A methionine on a helix, close to a valine, an alanine and a cysteine, marked this site on a coil-containing protein from Clostridia. The designs were 94-residue minibinders. Every structure and binding outcome here was predicted by computer, and none was measured.

Target sequence: MSRNEIEQKIRDLKTRLSCQESDIGDWKVAKCMEYSTLGLEAPYDFQELHEKRQAVRNEIDALEAELKIAPISEEEIA

Starting binder: SRRRRRRRIDRELREIINEVFRRLLRGEDDEEAEEEFVEGIERILEEIESPELLDYLMLFLEEFASSMEYRGDRRGARLLRRIFRLVRRARRRR

Modelled complex:
């Protein structure tokens, strides 16, 4: 996997965490907290949501570690 | 009663932290208000007896701090991590 491909994958994973239409997006976390404040049962399983998001963050961390040891492309150096 | 007092204190903590989340999501940047939130949280944490709530809130704070960081809101992330450390300290005392 090239450096550029690794960087693109990292961006896609970060978008999956932040995108309003994502099935594991920030919007679901915010909704869980809002329902908790109102004393209502959470609309999503927050523990499961957290675990899925943590798996994505772990993947991002692994890819960022690959970037640290990956050769810098000639294009990026120029 | 002690049970009613505990429920009120727990609710109060949930409400203030959720208000912090809402303000950060709206992009509000009011340092005086933020210090007031932190001070209020510190006060409530002195009376919290619910380790389960503190564990739960640490998960929320971690989630939102990460979100703020990925969005480029470093100030918001720092605020949430500051609150996280206060909650964690309170948890360790329990």
């Amino acid at each position: 996997m090239s450096r550029n491909e690794i960087e693109q994958k990292i961006r896609d994973l970060k978008t999956r965490l932040s995108c309003q239409e994502s099935d594991i997006g920030d919007w679901k976390v915010a909704k869980c907290m809002e329902y908790s404040t109102l004393g209502l049962e959470a609309p999503y399983d927050f523990q499961e949501l957290h675990e899925k998001r943590q798996a994505v963050r772990n993947e991002i961390d692994a890819l960022e570690a690959e970037l640290k040891i990956a050769p810098i492309s000639e294009e990026e150096i120029a | 009663s002690r049970r009613r007092r505990r429920r009120r204190i727990d609710r109060e903590l949930r409400e203030i932290i959720n208000e912090v989340f809402r303000r950060l999501l709206r992009g509000e940047d009011d340092e005086e208000a933020e210090e007031e939130f932190v001070e209020g949280i510190e006060r409530i944490l002195e009376e919290i007896e619910s380790p389960e709530l503190l564990d739960y809130l640490m998960l929320f704070l971690e989630e939102f701090a990460s979100s703020m960081e990925y969005r480029g809101d470093r100030r918001g992330a720092r605020l949430l991590r500051r609150i996280f450390r206060l909650v964690r300290r309170a948890r360790r005392r329990r």

The starting binder, which served as the first lead, met the target with its first and third helices. All replacements were made in the binder.

## Candidate 1

Phenylalanine 60 to arginine came with phenylalanine 64 to leucine. Phe60 had packed against target Val29, Cys32, Met33 and Phe46, and Phe64 against Val29 and Ala30. The candidate was expected to be a weaker binder. No reliable pose emerged, perhaps because arginine brought charge into a nonpolar patch.

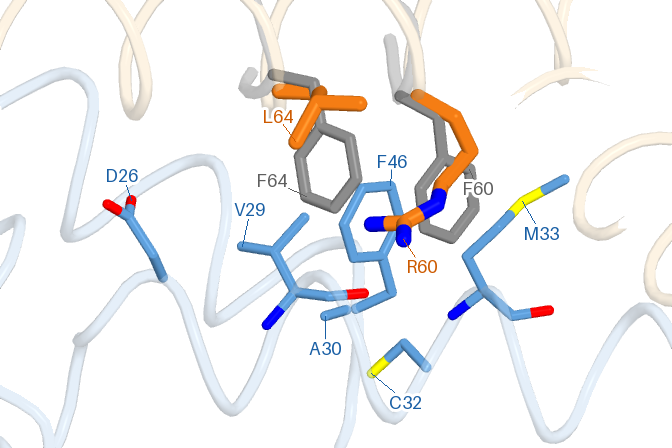
Arg60 and Leu64 (orange) overlaid on the earlier pose, with old side chains in gray and target residues, including Val29, Met33 and Phe46, in blue. Throughout, dashed lines are the polar contacts of just the one model drawn; the text counts only contacts that most of the models share.

## Candidate 2

Phenylalanine 60 to tyrosine, in the same patch, accompanied serine 67 to lysine. Ser67 had hydrogen-bonded to target Asp26. Weaker binding was expected, and placement was uncertain. Tyrosine's hydroxyl may have suited those oily surroundings poorly.

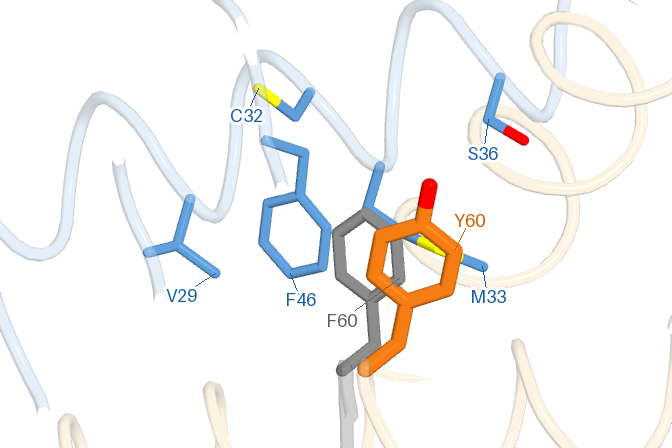
Tyr60 overlaid on the earlier pose, near target Cys32, Met33 and Phe46.

## Candidate 3

Phenylalanine 60 to tyrosine returned with glutamate 63 to asparagine. Glu63 had touched target Val29 and Phe46, hydrogen-bonded to His50 and formed salt bridges with Arg53 and Arg57. This pair gave an expected weaker binder, with no dependable pose. Neutral asparagine could not supply salt bridges, a plausible cost.

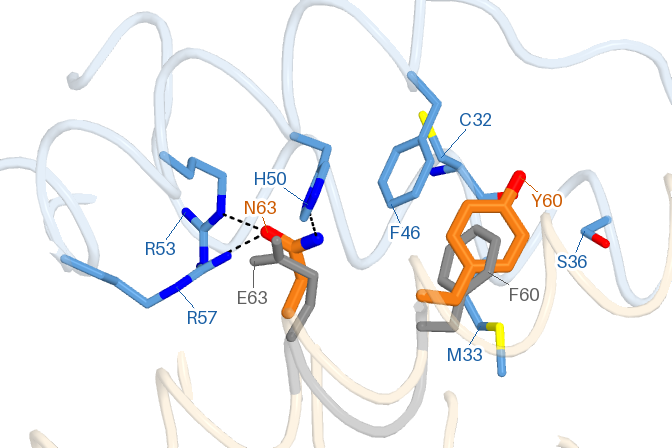
Asn63 and Tyr60 with target Met33, Phe46, His50, Arg53 and Arg57.

## Candidate 4

The replacements were leucine 25 to tyrosine and serine 66 to aspartate. Leu25 had grazed target Ala30, while Ser66 rested against Arg57. Binding was expected to weaken, and the pose was unresolved. The old contacts offered no clear explanation.

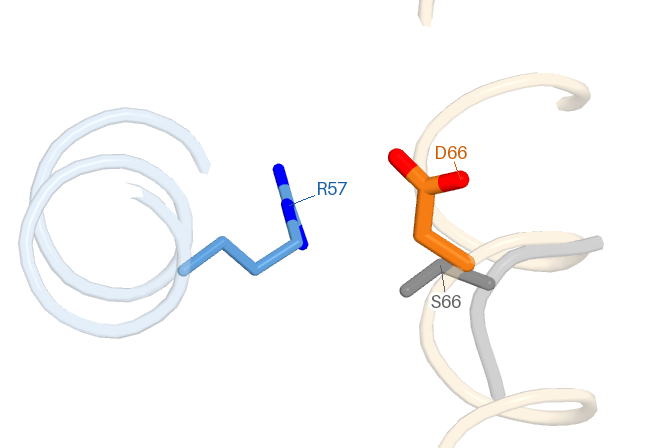
Asp66 overlaid on the earlier pose beside target Arg57.

## Candidate 5

Phenylalanine 60 to valine and phenylalanine 64 to tyrosine changed both rings next to target Val29. The candidate was expected to bind about as well as the current lead, which stayed. Val60 kept only target Phe46, while Tyr64 touched Val29 and Met33, possibly compensating for the smaller but still nonpolar neighbor.

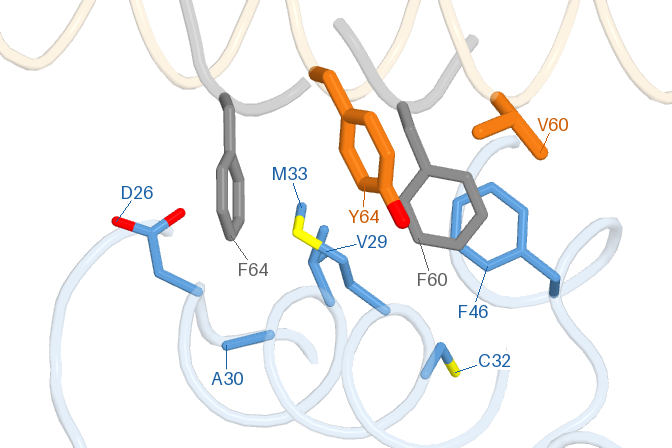
Val60 and Tyr64 with target Val29, Met33 and Phe46.

## Candidate 6

Phenylalanine 21 to valine shortened a side chain lying against target Met33, and glutamate 63 to threonine altered the partner of Arg53 and Arg57. A weaker binder was expected, and it had no convincing position. Lost packing, lost charge or both could have been responsible.

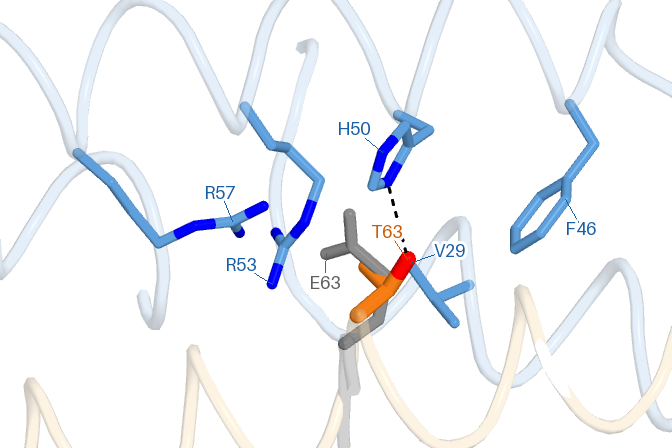
Thr63 with target His50, Arg53 and Arg57.

## Candidate 7

Tyrosine 56 to histidine was paired with glutamate 63 to tryptophan. Tyr56 had leaned on target Phe46, and Glu63 had reached His50 and both arginines. The prediction was again for a weaker binder, without a trustworthy pose. Tryptophan's bulk was probably no substitute for charge.

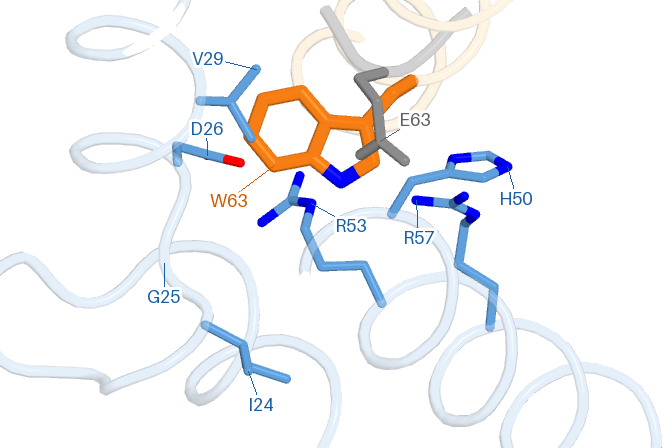
Trp63 overlaid on the earlier pose near target His50, Arg53 and Arg57.

## Candidate 8

Arginine 14 to lysine came with leucine 59 to alanine. Arg14 had hydrogen-bonded to target Ser36, and Leu59 had packed against Phe46 and His50. The result was expected to bind more weakly and could not be placed reliably. Alanine may have left a gap in the packing.

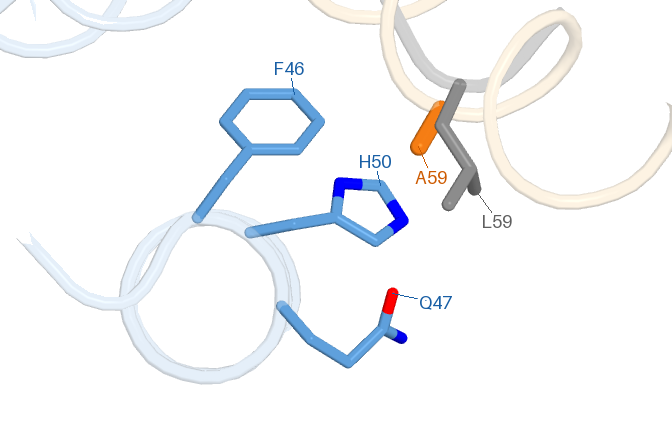
Ala59 with target Phe46, Gln47 and His50.

## Candidate 9

Glutamate 62 to aspartate joined phenylalanine 64 to leucine. Glu62 had only brushed target His50 and Gln54, while Phe64 covered Val29 and Ala30. Expected to be a stronger binder, this became the current lead. Asp62 packed against and hydrogen-bonded to target His50, and Leu64 touched Met33. The shorter acid may have fitted the histidine better, though neither replacement was tested alone.

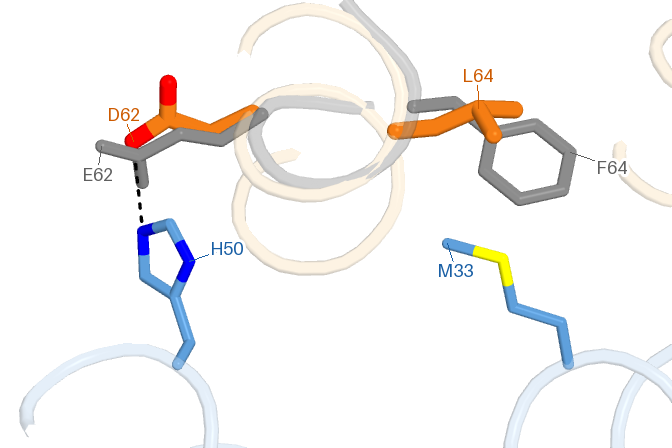
Leu64 and Asp62 with target Met33 and His50, the old binder overlaid on the new pose.

## Candidate 10

Asparagine 18 to histidine altered a contact with target Thr37, and aspartate 62 to tyrosine altered the new His50 partner. A much weaker binder was expected, with no settled pose. Rings may have fitted poorly where short polar side chains had sat.

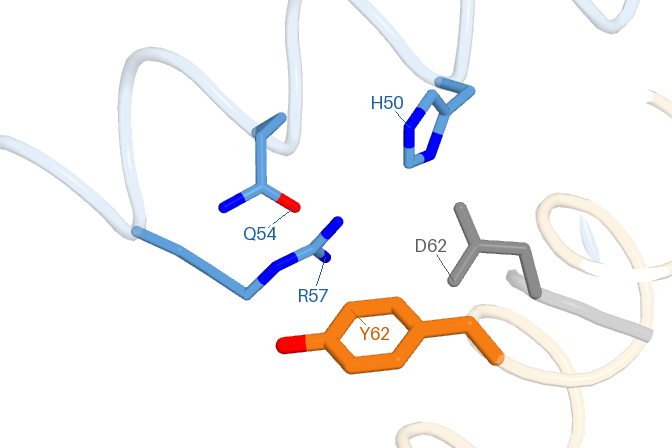
Tyr62 with target His50, Gln54 and Arg57.

## Candidate 11

Tyrosine 56 to phenylalanine was combined with serine 66 to aspartate. Tyr56 by then hydrogen-bonded to target Ser36 besides touching Phe46, and Ser66 lay against Arg57. Binding was expected to be far weaker, and placement was doubtful. Aspartate 66 had now appeared in two setbacks, though the contacts did not show why.

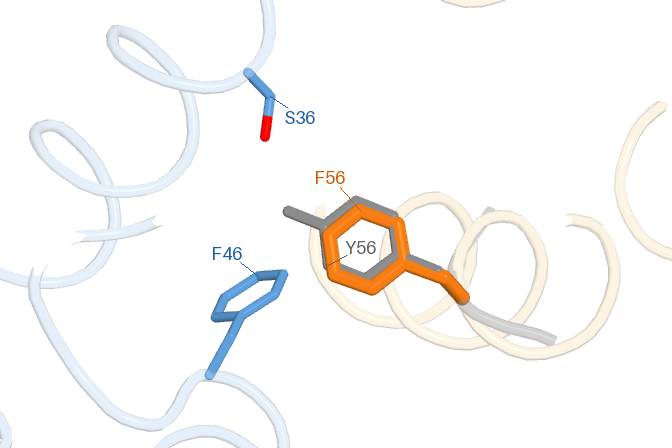
Phe56 overlaid on the earlier pose with target Ser36 and Phe46.

## Candidate 12

Arginine 7 to lysine accompanied glutamate 63 to phenylalanine. Arg7 had no lasting target contact, whereas Glu63 still engaged target His50, Arg53 and Arg57. This was expected to be a much weaker binder and lacked a credible pose. Losing the acid seemed the likelier cause.

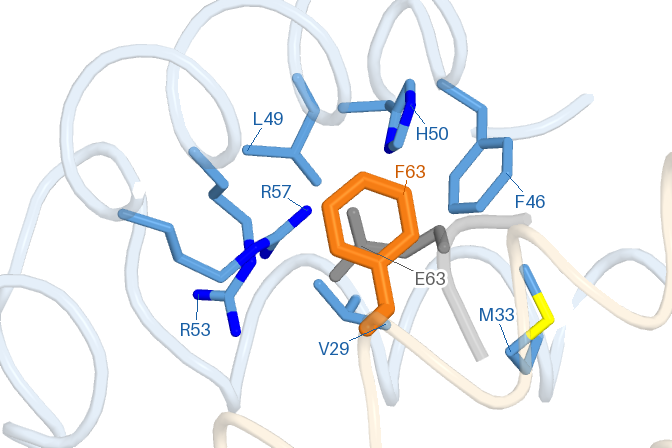
Phe63 with target Phe46, His50, Arg53 and Arg57.

## Candidate 13

Tyrosine 56 to phenylalanine, beside target Ser36 and Phe46, was tried with serine 67 to methionine. Ser67 now only skimmed target Asp26, Arg53 and Arg57. Stronger binding was expected, and both replacements entered the current lead. Phe56 packed against target Ser36 and Phe46, and Met67 reached Val29, probably extending the nonpolar contact. Tyr56's hydroxyl thus looked dispensable, casting further suspicion on aspartate 66 in candidate 11.

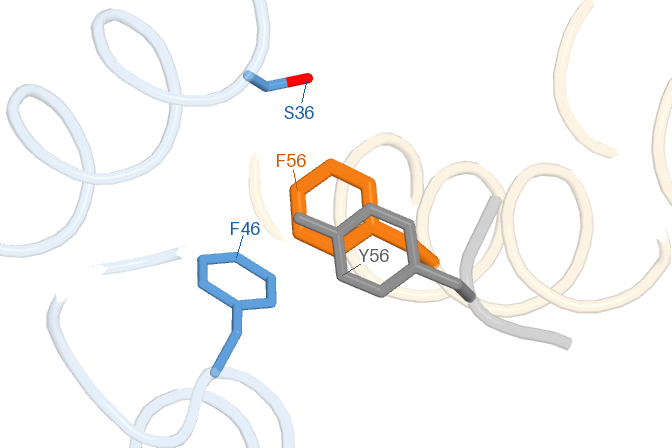
Phe56 with target Ser36 and Phe46.

## Candidate 14

Aspartate 62 to serine and glutamate 63 to tyrosine changed both acids bonded to target His50, the latter also paired with Arg53 and Arg57. The expectation was a far weaker binder. No firm pose appeared, consistent with a need for negative charge here.

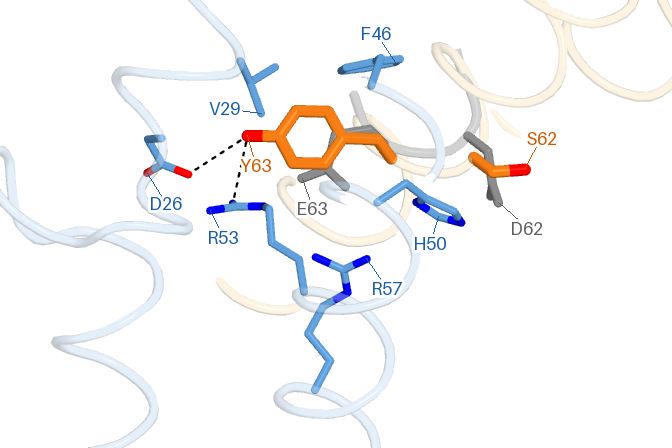
Tyr63 and Ser62 with target His50, Arg53 and Arg57.

## Candidate 15

Asparagine 18 to proline came with leucine 59 to asparagine. Asn18 had touched target Met33 and hydrogen-bonded to Thr37, while Leu59 met Phe46 and Gln47. Much weaker binding was expected, with the pose undetermined. Proline may have disrupted the binder's first helix, and asparagine probably packed less well than leucine.

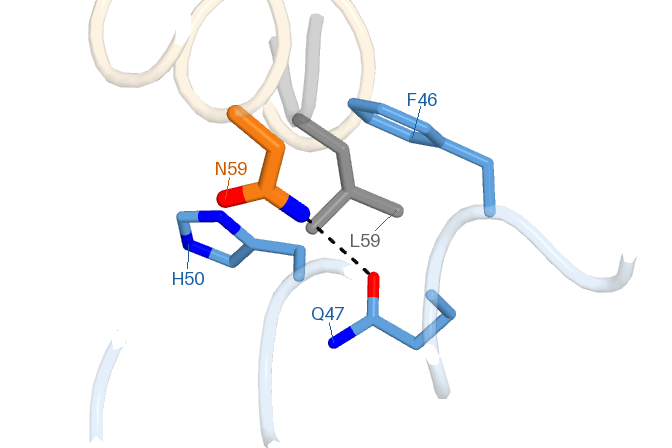
Asn59 with target Phe46, Gln47 and His50.

## Candidate 16

Arginine 14 to leucine was paired with glutamate 15 to arginine. Arg14 had hydrogen-bonded to the backbone of target Ser36, and Glu15 had no consistent contact. The candidate was expected to be a much stronger binder and became the current lead. Leu14 packed against target Met33, Ser36 and Thr37, while Arg15 just grazed Thr37. Binder Ile17 and Phe21 also gained contacts with target Met33 and Ala30, respectively. Better nonpolar packing was the likely reason, although the replacements were never separated.

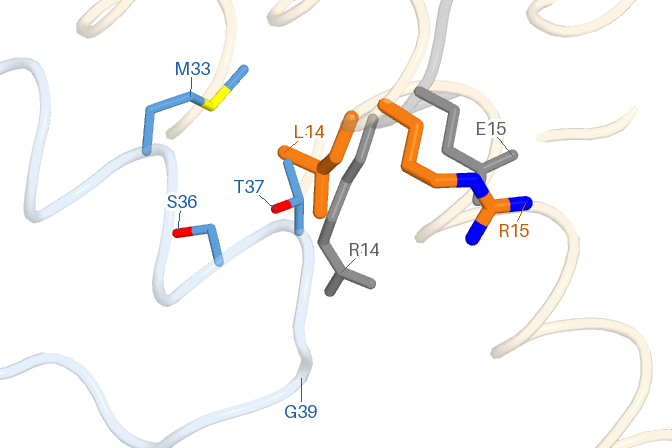
Leu14 and Arg15 with target Met33, Ser36 and Thr37.

## Candidate 17

Phenylalanine 21 to tyrosine joined tyrosine 70 to arginine. Phe21 had touched target Ala30. Tyr70 had packed against target Arg57 and Ile60, hydrogen-bonding to Asp61 and the Arg57 backbone. A weaker binder was expected. Tyr21 held no regular contact, and Arg70 formed a salt bridge with target Asp26 but approached Arg53. Repulsion and lost packing may have outweighed that bridge.

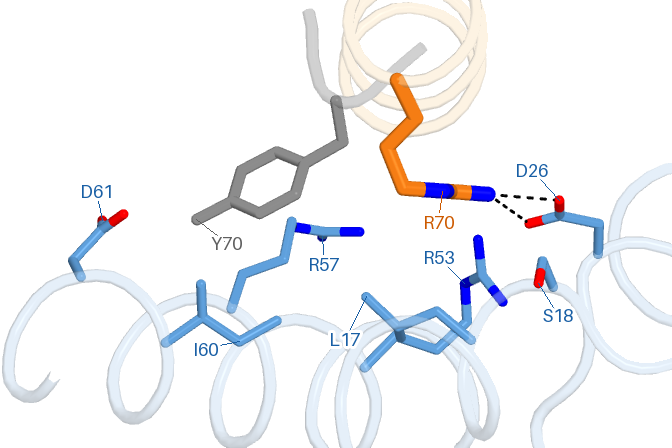
Arg70 with target Asp26, Arg53, Arg57, Ile60 and Asp61.

## Candidate 18

Serine 66 to aspartate and tyrosine 70 to arginine changed two residues resting on target Arg57. This too was expected to bind more weakly. Asp66 formed a salt bridge with Arg57, and Arg70 touched target Leu17 and paired with Asp26, again near Arg53. Binder Asp62 lost target His50. The new bridges apparently did not repay the lost contacts.

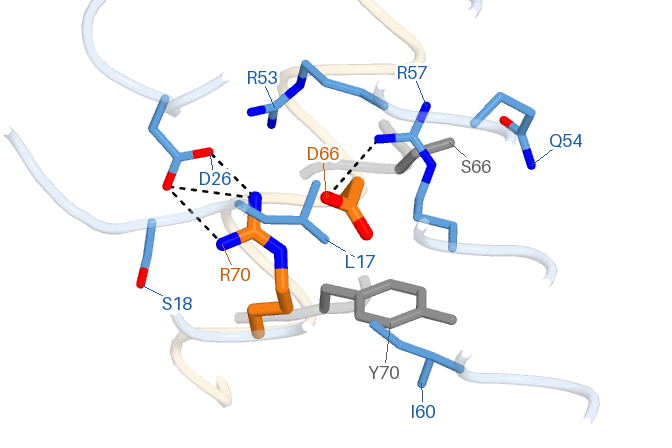
Arg70 and Asp66 with target Asp26, Arg53 and Arg57.

## The final design

Candidate 16 was the best overall, expected to be a much stronger binder than the start, with a confidently predicted interface. It carried Leu14, Arg15, Phe56, Asp62, Leu64 and Met67.

Final binder: SRRRRRRRIDRELLRIINEVFRRLLRGEDDEEAEEEFVEGIERILEEIESPELLDFLMLFLDELASMMEYRGDRRGARLLRRIFRLVRRARRRR

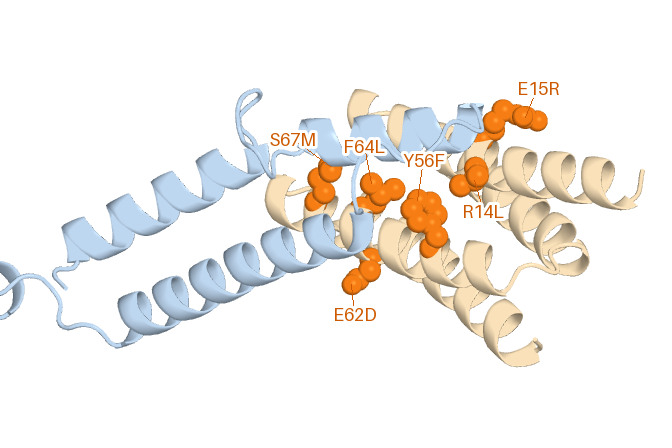
The final complex, with the target pale blue, the binder pale orange and changed side chains as orange spheres.

Because replacements came in pairs, preferences at single positions remained inferences. The predictions favored nonpolar side chains around target Val29, Ala30, Met33 and Phe46, supplied by binder Leu14, Ile17, Phe21, Phe56, Leu59, Phe60 and Met67, with Asn18 beside target Thr37. They also favored acids, with binder Asp62 against target His50 and Glu63 against His50, Arg53 and Arg57. Binder Tyr70 suited target Arg57, Ile60 and Asp61, offering a ring for packing and a hydroxyl for hydrogen bonding.

The predictions disfavored candidates that replaced binder Glu63, put arginine or tyrosine at 60, shrank Leu59 or made it polar, or placed proline or histidine at 18. Candidates with aspartate at 66 or arginine at 70 were also expected to be weaker binders, even where those residues formed salt bridges.